User: The target is the archaeal large ribosomal subunit protein uL13, and the binder is a nanobody.

Target: MIVYDASDLVVGRLSSHVAKQLLLGKEIKIINCEKAVLTGSKTTLMSKFGNFKNIGKPFHGPFTPRMPDRILRRSIKRMLPHKLARGREAYKRVMCYIGTPEELKDQNIQTLDDANLTRLKSSNYTKLGDLSRLIGKYDK

Starting design: QLQLVESGGGLVQAGGSLRLSCTASGSLDYWGWFRQGPGKEREFVAVINLDTGRTYYVDSVKGRFTISRDNAKNTLYLQMNSLKSEDTAVYYCAAKLGSDPFRNYWGKGTRVTVSS

Predicted starting complex, target first:
């Protein structure tokens, strides 16, 4: 079992690494998901995660998660071959958490230098917690 | 409006040291330094995550540069030791406010020239 601290890690890069480890049979837990960062403009991110309510034009597409732990877990799911049994079994081996659960505080908590926001050439990133708070789903 | 004011740039010989300062007000999430060398794109140098206290550096400056802050003076520092000609650049202070998470704030920059 591996425990990653998502703080200051880019969601996409973290998810890619985690998906590879899950397919190798690893059990993975990810803490502090609200402190991970997404890249992209405000307009792009609000379009992806905002709620669209138009008179006469309801939004009916697949529901996009709005809580930090669910956003990260969905990002990992999309990088797994979930049409195949091994992809679905790999997905069951990952758990994502807001903050740090008490039972995990004594674990060897790791980070991923290759996913750190310092690998970005731009400062155009936003914490998952801040995004969720702005769309009204997270109050921390 | 957040304003960032840098100081401490100048001319220094290779192997020398400089300390850059940046003052700011407000509740910041990230506070750090970028630089832009002649004919190059702006690049990350160092940052503090003010929520956790963690510091990060680009590989080329690790062991030579130290980022720190003085909370009482609302001041961020970049101590630059063992300077190389490759460190010649305009250094920019940058910050993100927690209350405005999609916006980055930049100072006007301070010039550092490292002579060989």
């Amino acid at each position: 079992m591996i425990v990653y601290d998502a703080s200051d890690l880019v969601v996409g890069r973290l998810s890619s690494h985690v998906a590879k480890q899950l397919l190798l049979g690893k059990e993975i837990k990810i803490i502090n998901c609200e402190k991970a960062v997404l890249t992209g403009s405000k307009t792009t991110l609000m379009s992806k995660f905002g709620n669209f309510k138009n008179i006469g034009k309801p939004f009916h597409g697949p529901f996009t998660p709005r809580m930090p732990d669910r956003i990260l877990r969905r990002s990992i799911k999309r990088m797994l071959p979930h049409k195949l049994a091994r992809g679905r079994e790999a997905y069951k081996r990952v758990m994502c958490y807001i903050g740090t659960p008490e039972e995990l505080k004594d674990q060897n908590i790791q980070t991923l230098d290759d996913a750190n926001l310092t690998r970005l050439k731009s400062s155009n990133y936003t914490k998952l917690g801040d995004l969720s708070r702005l769309i009204g789903k997270y109050d921390k | 409006q957040l304003q960032l004011v840098e100081s401490g740039g100048g001319l220094v010989q290779a192997g020398g040291s400089l300390r850059l300062s940046c003052t700011a007000s407000g509740s910041l999430d990230y506070w750090g330094w970028f630089r832009q060398g002649p004919g190059k794109e702006r690049e990350f140098v160092a940052v503090i995550n003010l929520d956790t206290g963690r510091t990060y550096y680009v590989d080329s400056v690790k062991g030579r540069f130290t980022i720190s802050r003085d909370n009482a003076k609302n001041t961020l520092y970049l101590q630059m030791n063992s300077l190389k000609s490759e460190d010649t650049a305009v250094y920019y202070c940058a910050a993100k406010l927690g209350s405005d998470p999609f916006r980055n704030y930049w100072g006007k920059g301070t010039r550092v020239t490292v002579s060989s």

How does this design sit on the target?

Advisor: The structures and binding effects described here are all computed, and none of these nanobodies has been made or assayed. Numbering runs sequentially along each chain, without an antibody scheme.

The binder's Y30, N49 and Y56 hydrogen-bond to D8 in a target loop. Binder D29, D51 and R54 form salt bridges with target K127, K35 and D5, respectively. In CDR3, the third binding loop, K96 and N104 hydrogen-bond around target S123, while P101 and F102 lie against a helical surface that includes target L134.

User: What does P101V do?

Advisor: The binder's P101 rests on D130 and L134 in a target helix. Valine is expected to hurt badly, so proline stays. The mutant has no reliable placement on the target, possibly because the proline ring holds CDR3 in shape.

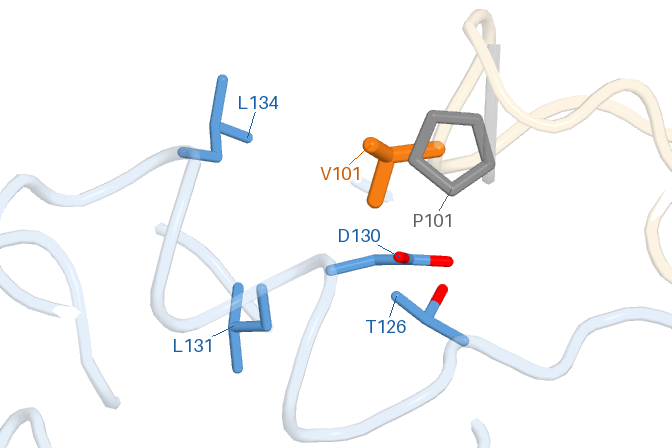
P101V near target D130 and L134, with the old side chain gray, the new one orange and target residues blue. The close-ups each come from a single predicted structure, whose polar contacts are dashed; the text goes by what most predictions agree on, which may be fewer bonds.

User: And N104T?

Advisor: N104, late in CDR3, sits against target S123 and hydrogen-bonds to its backbone and side chain. Predicted binding is improved, and this mutant becomes the best design so far. Threonine keeps those contacts. Elsewhere, binder F102 gains contact with target L131, while binder N49 loses its packing against target D8. The branched threonine may steady the loop, though its own contacts do not explain the gain.

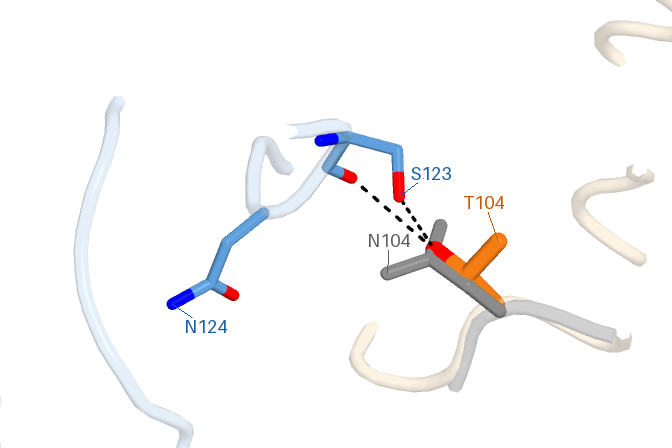
N104T beside target S123 and N124.

User: With T104 carried forward, what about D29Y?

Advisor: D29 in CDR1 lies against target K127 and forms a salt bridge with it, but is also near the negative target D130. Tyrosine is predicted to be very damaging, and no dependable complex emerges. The salt bridge probably outweighs any repulsion from D130, or the ring may be too large here.

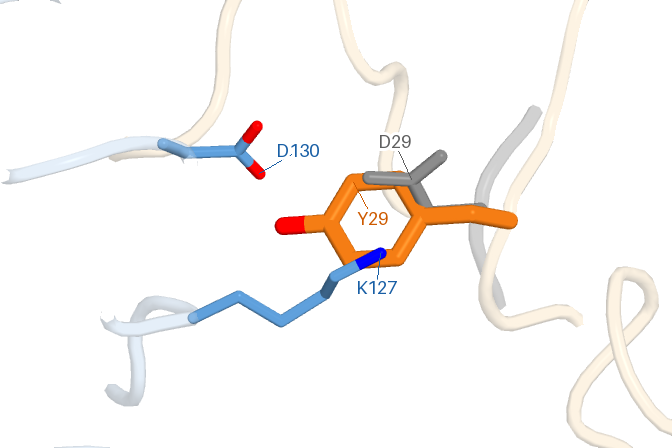
D29Y with target K127 and D130.

User: What happens with K96E?

Advisor: The binder's K96 hydrogen-bonds to the backbone of target S123 and Y125 and lies along Y125. Predicted binding is greatly reduced, and the mutant's position is uncertain. Lysine can donate hydrogen bonds to backbone carbonyls, whereas glutamate cannot and would likely repel them.

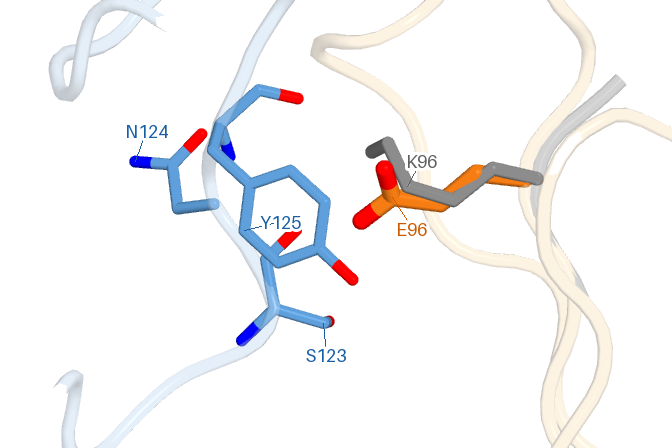
K96E laid onto the earlier design's pose, near target S123 and Y125.

User: How does V47Y fare?

Advisor: V47, at the start of CDR2, only grazes target L117. The mutant underperforms by a wide margin in silico and finds no convincing fit. With so little contact to lose, the likely problem is that tyrosine crowds the interface or neighboring binder residues.

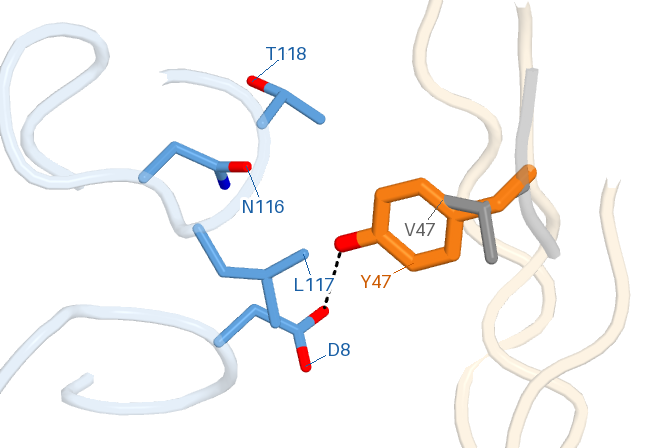
V47Y with target D8, N116, L117 and T118.

User: What about P101L?

Advisor: In the best design so far, P101 touches target T126, D130 and L134, and its backbone hydrogen-bonds to T126. Leucine is far inferior by the score, with no trustworthy binding geometry. Taken with valine, this suggests that hydrophobicity cannot substitute for proline's compact shape and constrained backbone.

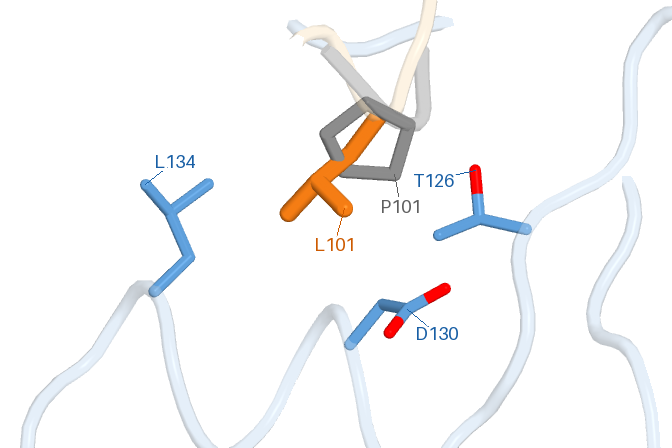
P101L beside target T126, D130 and L134.

User: And Y30Q?

Advisor: Y30 in CDR1 hydrogen-bonds to target D8 and nestles against target L117, Y125 and K127. Glutamine is expected to hurt severely, leaving the complex poorly defined. It can form hydrogen bonds, but presumably cannot replace the ring's broad surface.

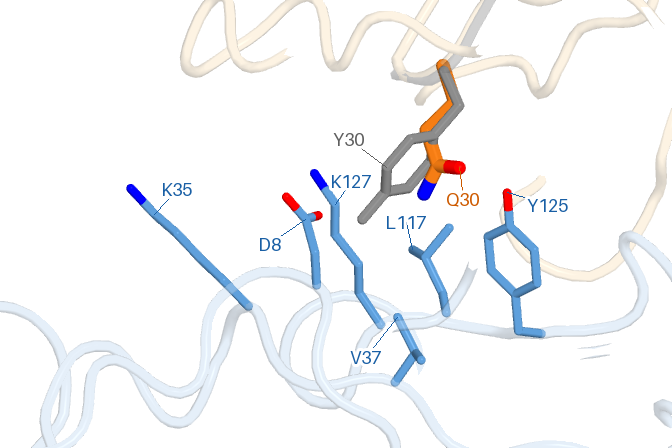
Y30Q overlaid on the earlier design's pose, with target D8, L117, Y125 and K127.

User: What does Y30H do there?

Advisor: It replaces the same tyrosine, which links target D8 to the surface around Y125. Predicted binding is reduced, so tyrosine stays. Histidine keeps the D8 hydrogen bond and the Y125 contact but loses L117 and K127. Binder D29 also stops packing against K127, and binder G98 loses a backbone hydrogen bond to target R133. The smaller ring seems to do only part of the job.

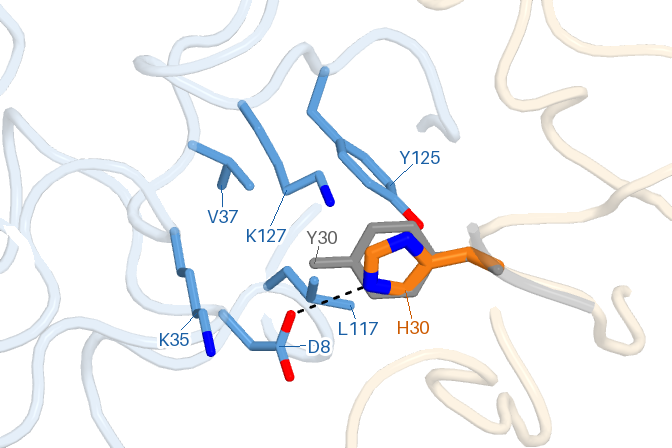
Y30H among target D8, L117, Y125 and K127.

User: How about R54Y?

Advisor: R54 in CDR2 forms a salt bridge with D5 on a target strand. The replacement is predicted to be highly damaging. Tyrosine only brushes target D5 and D8, although binder N49 regains its packing against D8. Losing the charge pair is the likely cost.

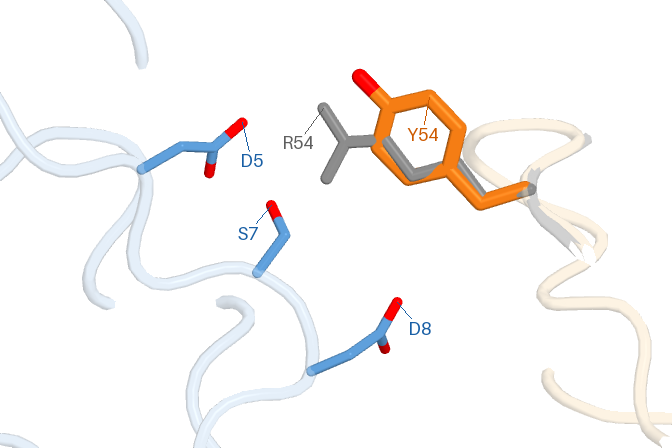
R54Y near target D5, S7 and D8.

User: What is predicted for K96Q?

Advisor: This removes the lysine that reaches the backbone of target S123 and Y125. The mutant underperforms heavily in silico and cannot be placed with confidence. Glutamine is neutral, so repulsion alone probably does not account for the glutamate result.

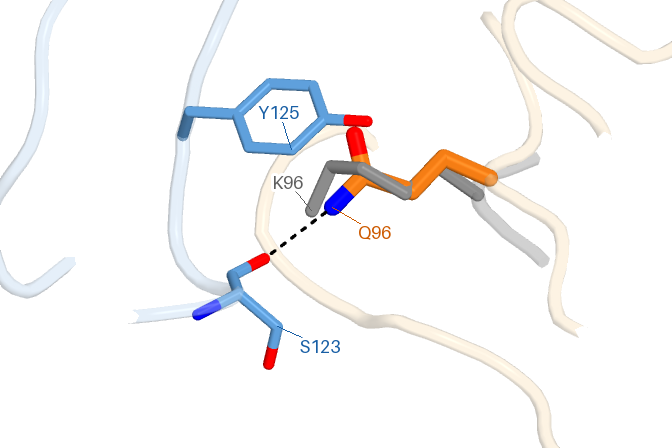
K96Q beside target S123 and Y125.

User: And K96N?

Advisor: The same backbone hydrogen bonds and contact with target Y125 are at stake. Asparagine is far inferior by the score, with no settled arrangement on the target. All three replacements suggest a need for lysine's reach and positive tip.

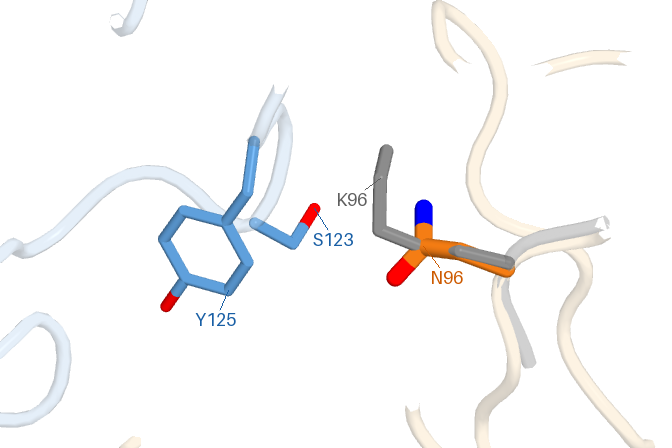
K96N beside target S123 and Y125.

User: What does Y30K give?

Advisor: The binder's Y30 bonds to target D8 and contacts L117, Y125 and K127. Predicted binding is sharply reduced, and no credible complex forms. Lysine could in principle pair with D8, but it lacks a flat ring and may be repelled by target K127.

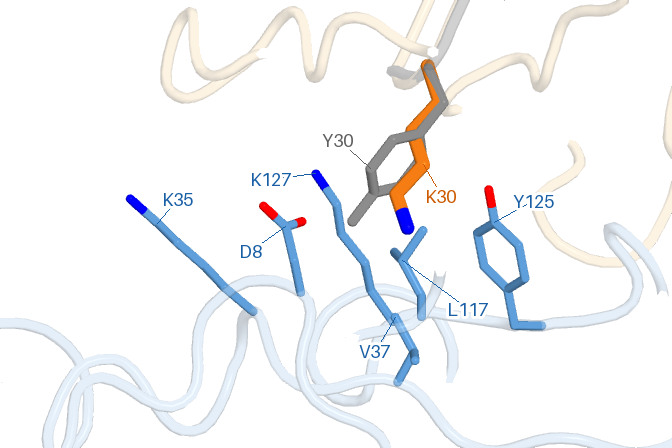
Y30K placed on the earlier design's pose, with target D8, L117, Y125 and K127.

User: How does Y56N compare?

Advisor: Y56, at the far end of CDR2, hydrogen-bonds to target D8 and leans on D8, N116 and T118. Asparagine is expected to hurt greatly, and the binder's placement becomes unclear. It is probably too short to reach D8 while covering the adjacent surface.

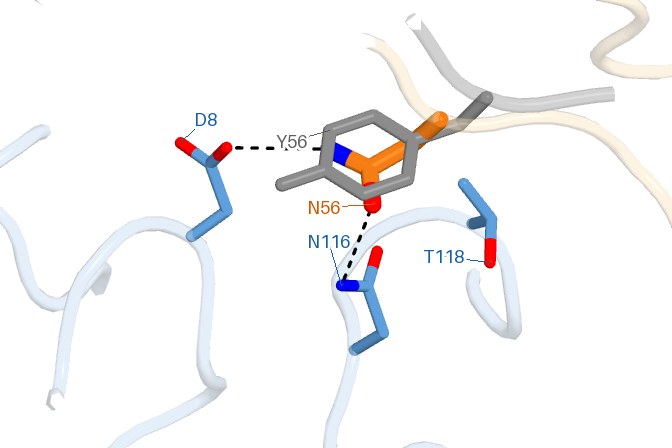
Y56N with target D8, N116 and T118.

User: What about F102S?

Advisor: F102 in CDR3 occupies a largely hydrophobic patch formed by target K42, L45, M46, T126, L131 and L134. Serine is predicted to be severely damaging, with no reliable fit. A small polar side chain would likely leave that patch unfilled.

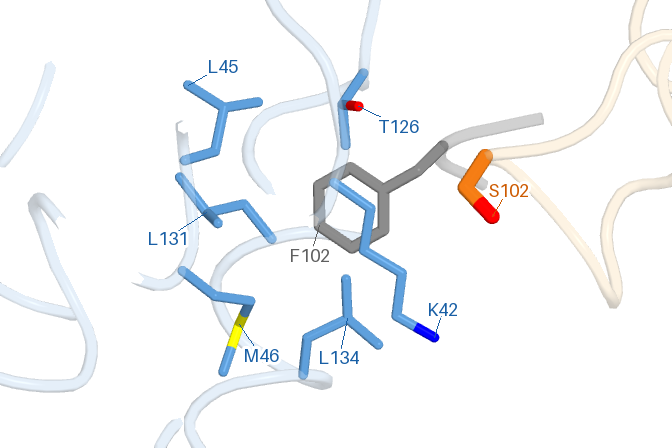
F102S among target K42, L45, M46, T126, L131 and L134.

User: And D51W?

Advisor: D51 in CDR2 pairs with K35 on a target helix. The mutant strongly underperforms in silico and has no well-defined docking position. The lost salt bridge, the added bulk or both could be responsible.

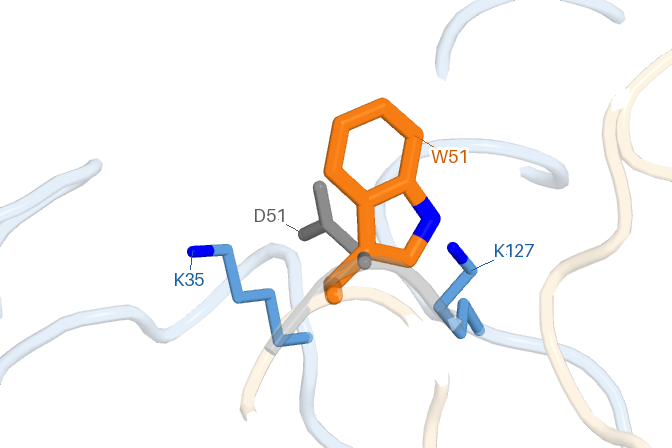
D51W near target K35 and K127.

User: What happens with Y30N?

Advisor: This again replaces the ring lying between target D8, L117, Y125 and K127. Predicted binding is much reduced, and the bound arrangement is unresolved. Histidine is the least harmful replacement here, which suggests that an aromatic ring matters alongside the hydrogen bond.

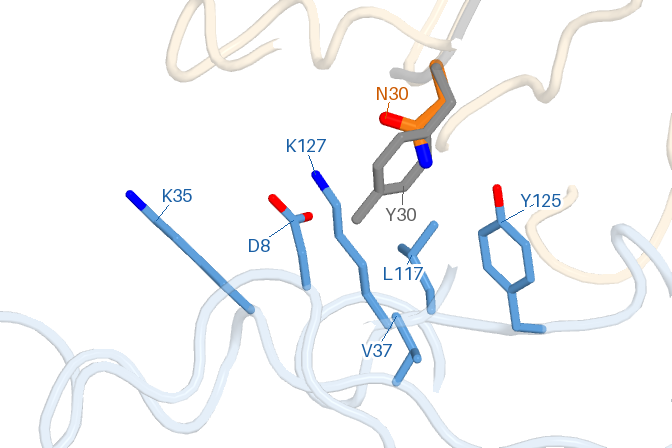
Y30N superimposed on the earlier design's pose, with target D8, L117, Y125 and K127.

User: How does W31M fare?

Advisor: W31 follows Y30 in the binder and makes no consistent contact with the target. The mutant outperforms the best design so far in silico and takes its place. Methionine has no lasting target contact either, so the contacts do not explain the gain. It might help the neighboring loops settle.

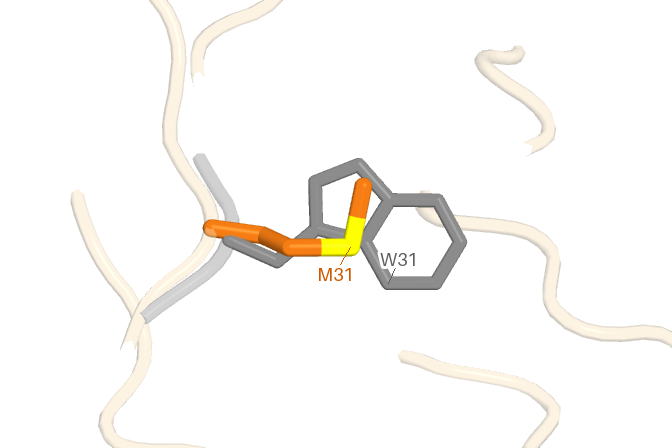
W31M, with no target residue close enough to be drawn.

User: Which design is best overall?

Advisor: It carries N104T and W31M: QLQLVESGGGLVQAGGSLRLSCTASGSLDYMGWFRQGPGKEREFVAVINLDTGRTYYVDSVKGRFTISRDNAKNTLYLQMNSLKSEDTAVYYCAAKLGSDPFRTYWGKGTRVTVSS

It is far superior to the starting design by the score, and its predicted interface is moderately confident.

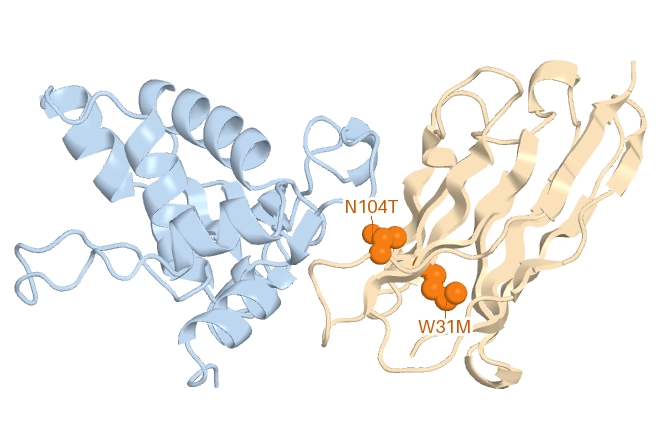
The whole final complex, with the target pale blue, the binder pale orange and the side chains changed by N104T and W31M as orange spheres.

User: What does this target want from a binder?

Advisor: The predictions favor tyrosines at binder positions 30 and 56, which hydrogen-bond to target D8 while covering the nearby surface. Around them, they favor complementary charges, with binder D29, D51 and R54 facing target K127, K35 and D5.

In CDR3, they favor lysine at 96 to reach the target backbone, proline at 101 against the helix, phenylalanine at 102 in the hydrophobic patch, and threonine at 104 beside target S123. Just outside the interface, methionine is preferred to tryptophan at binder position 31.

They argue against shrinking the contacting aromatics, trading salt bridges for bulky rings, making K96 shorter and neutral or acidic, swapping P101 for a branched hydrophobic residue, or putting a large ring at position 47.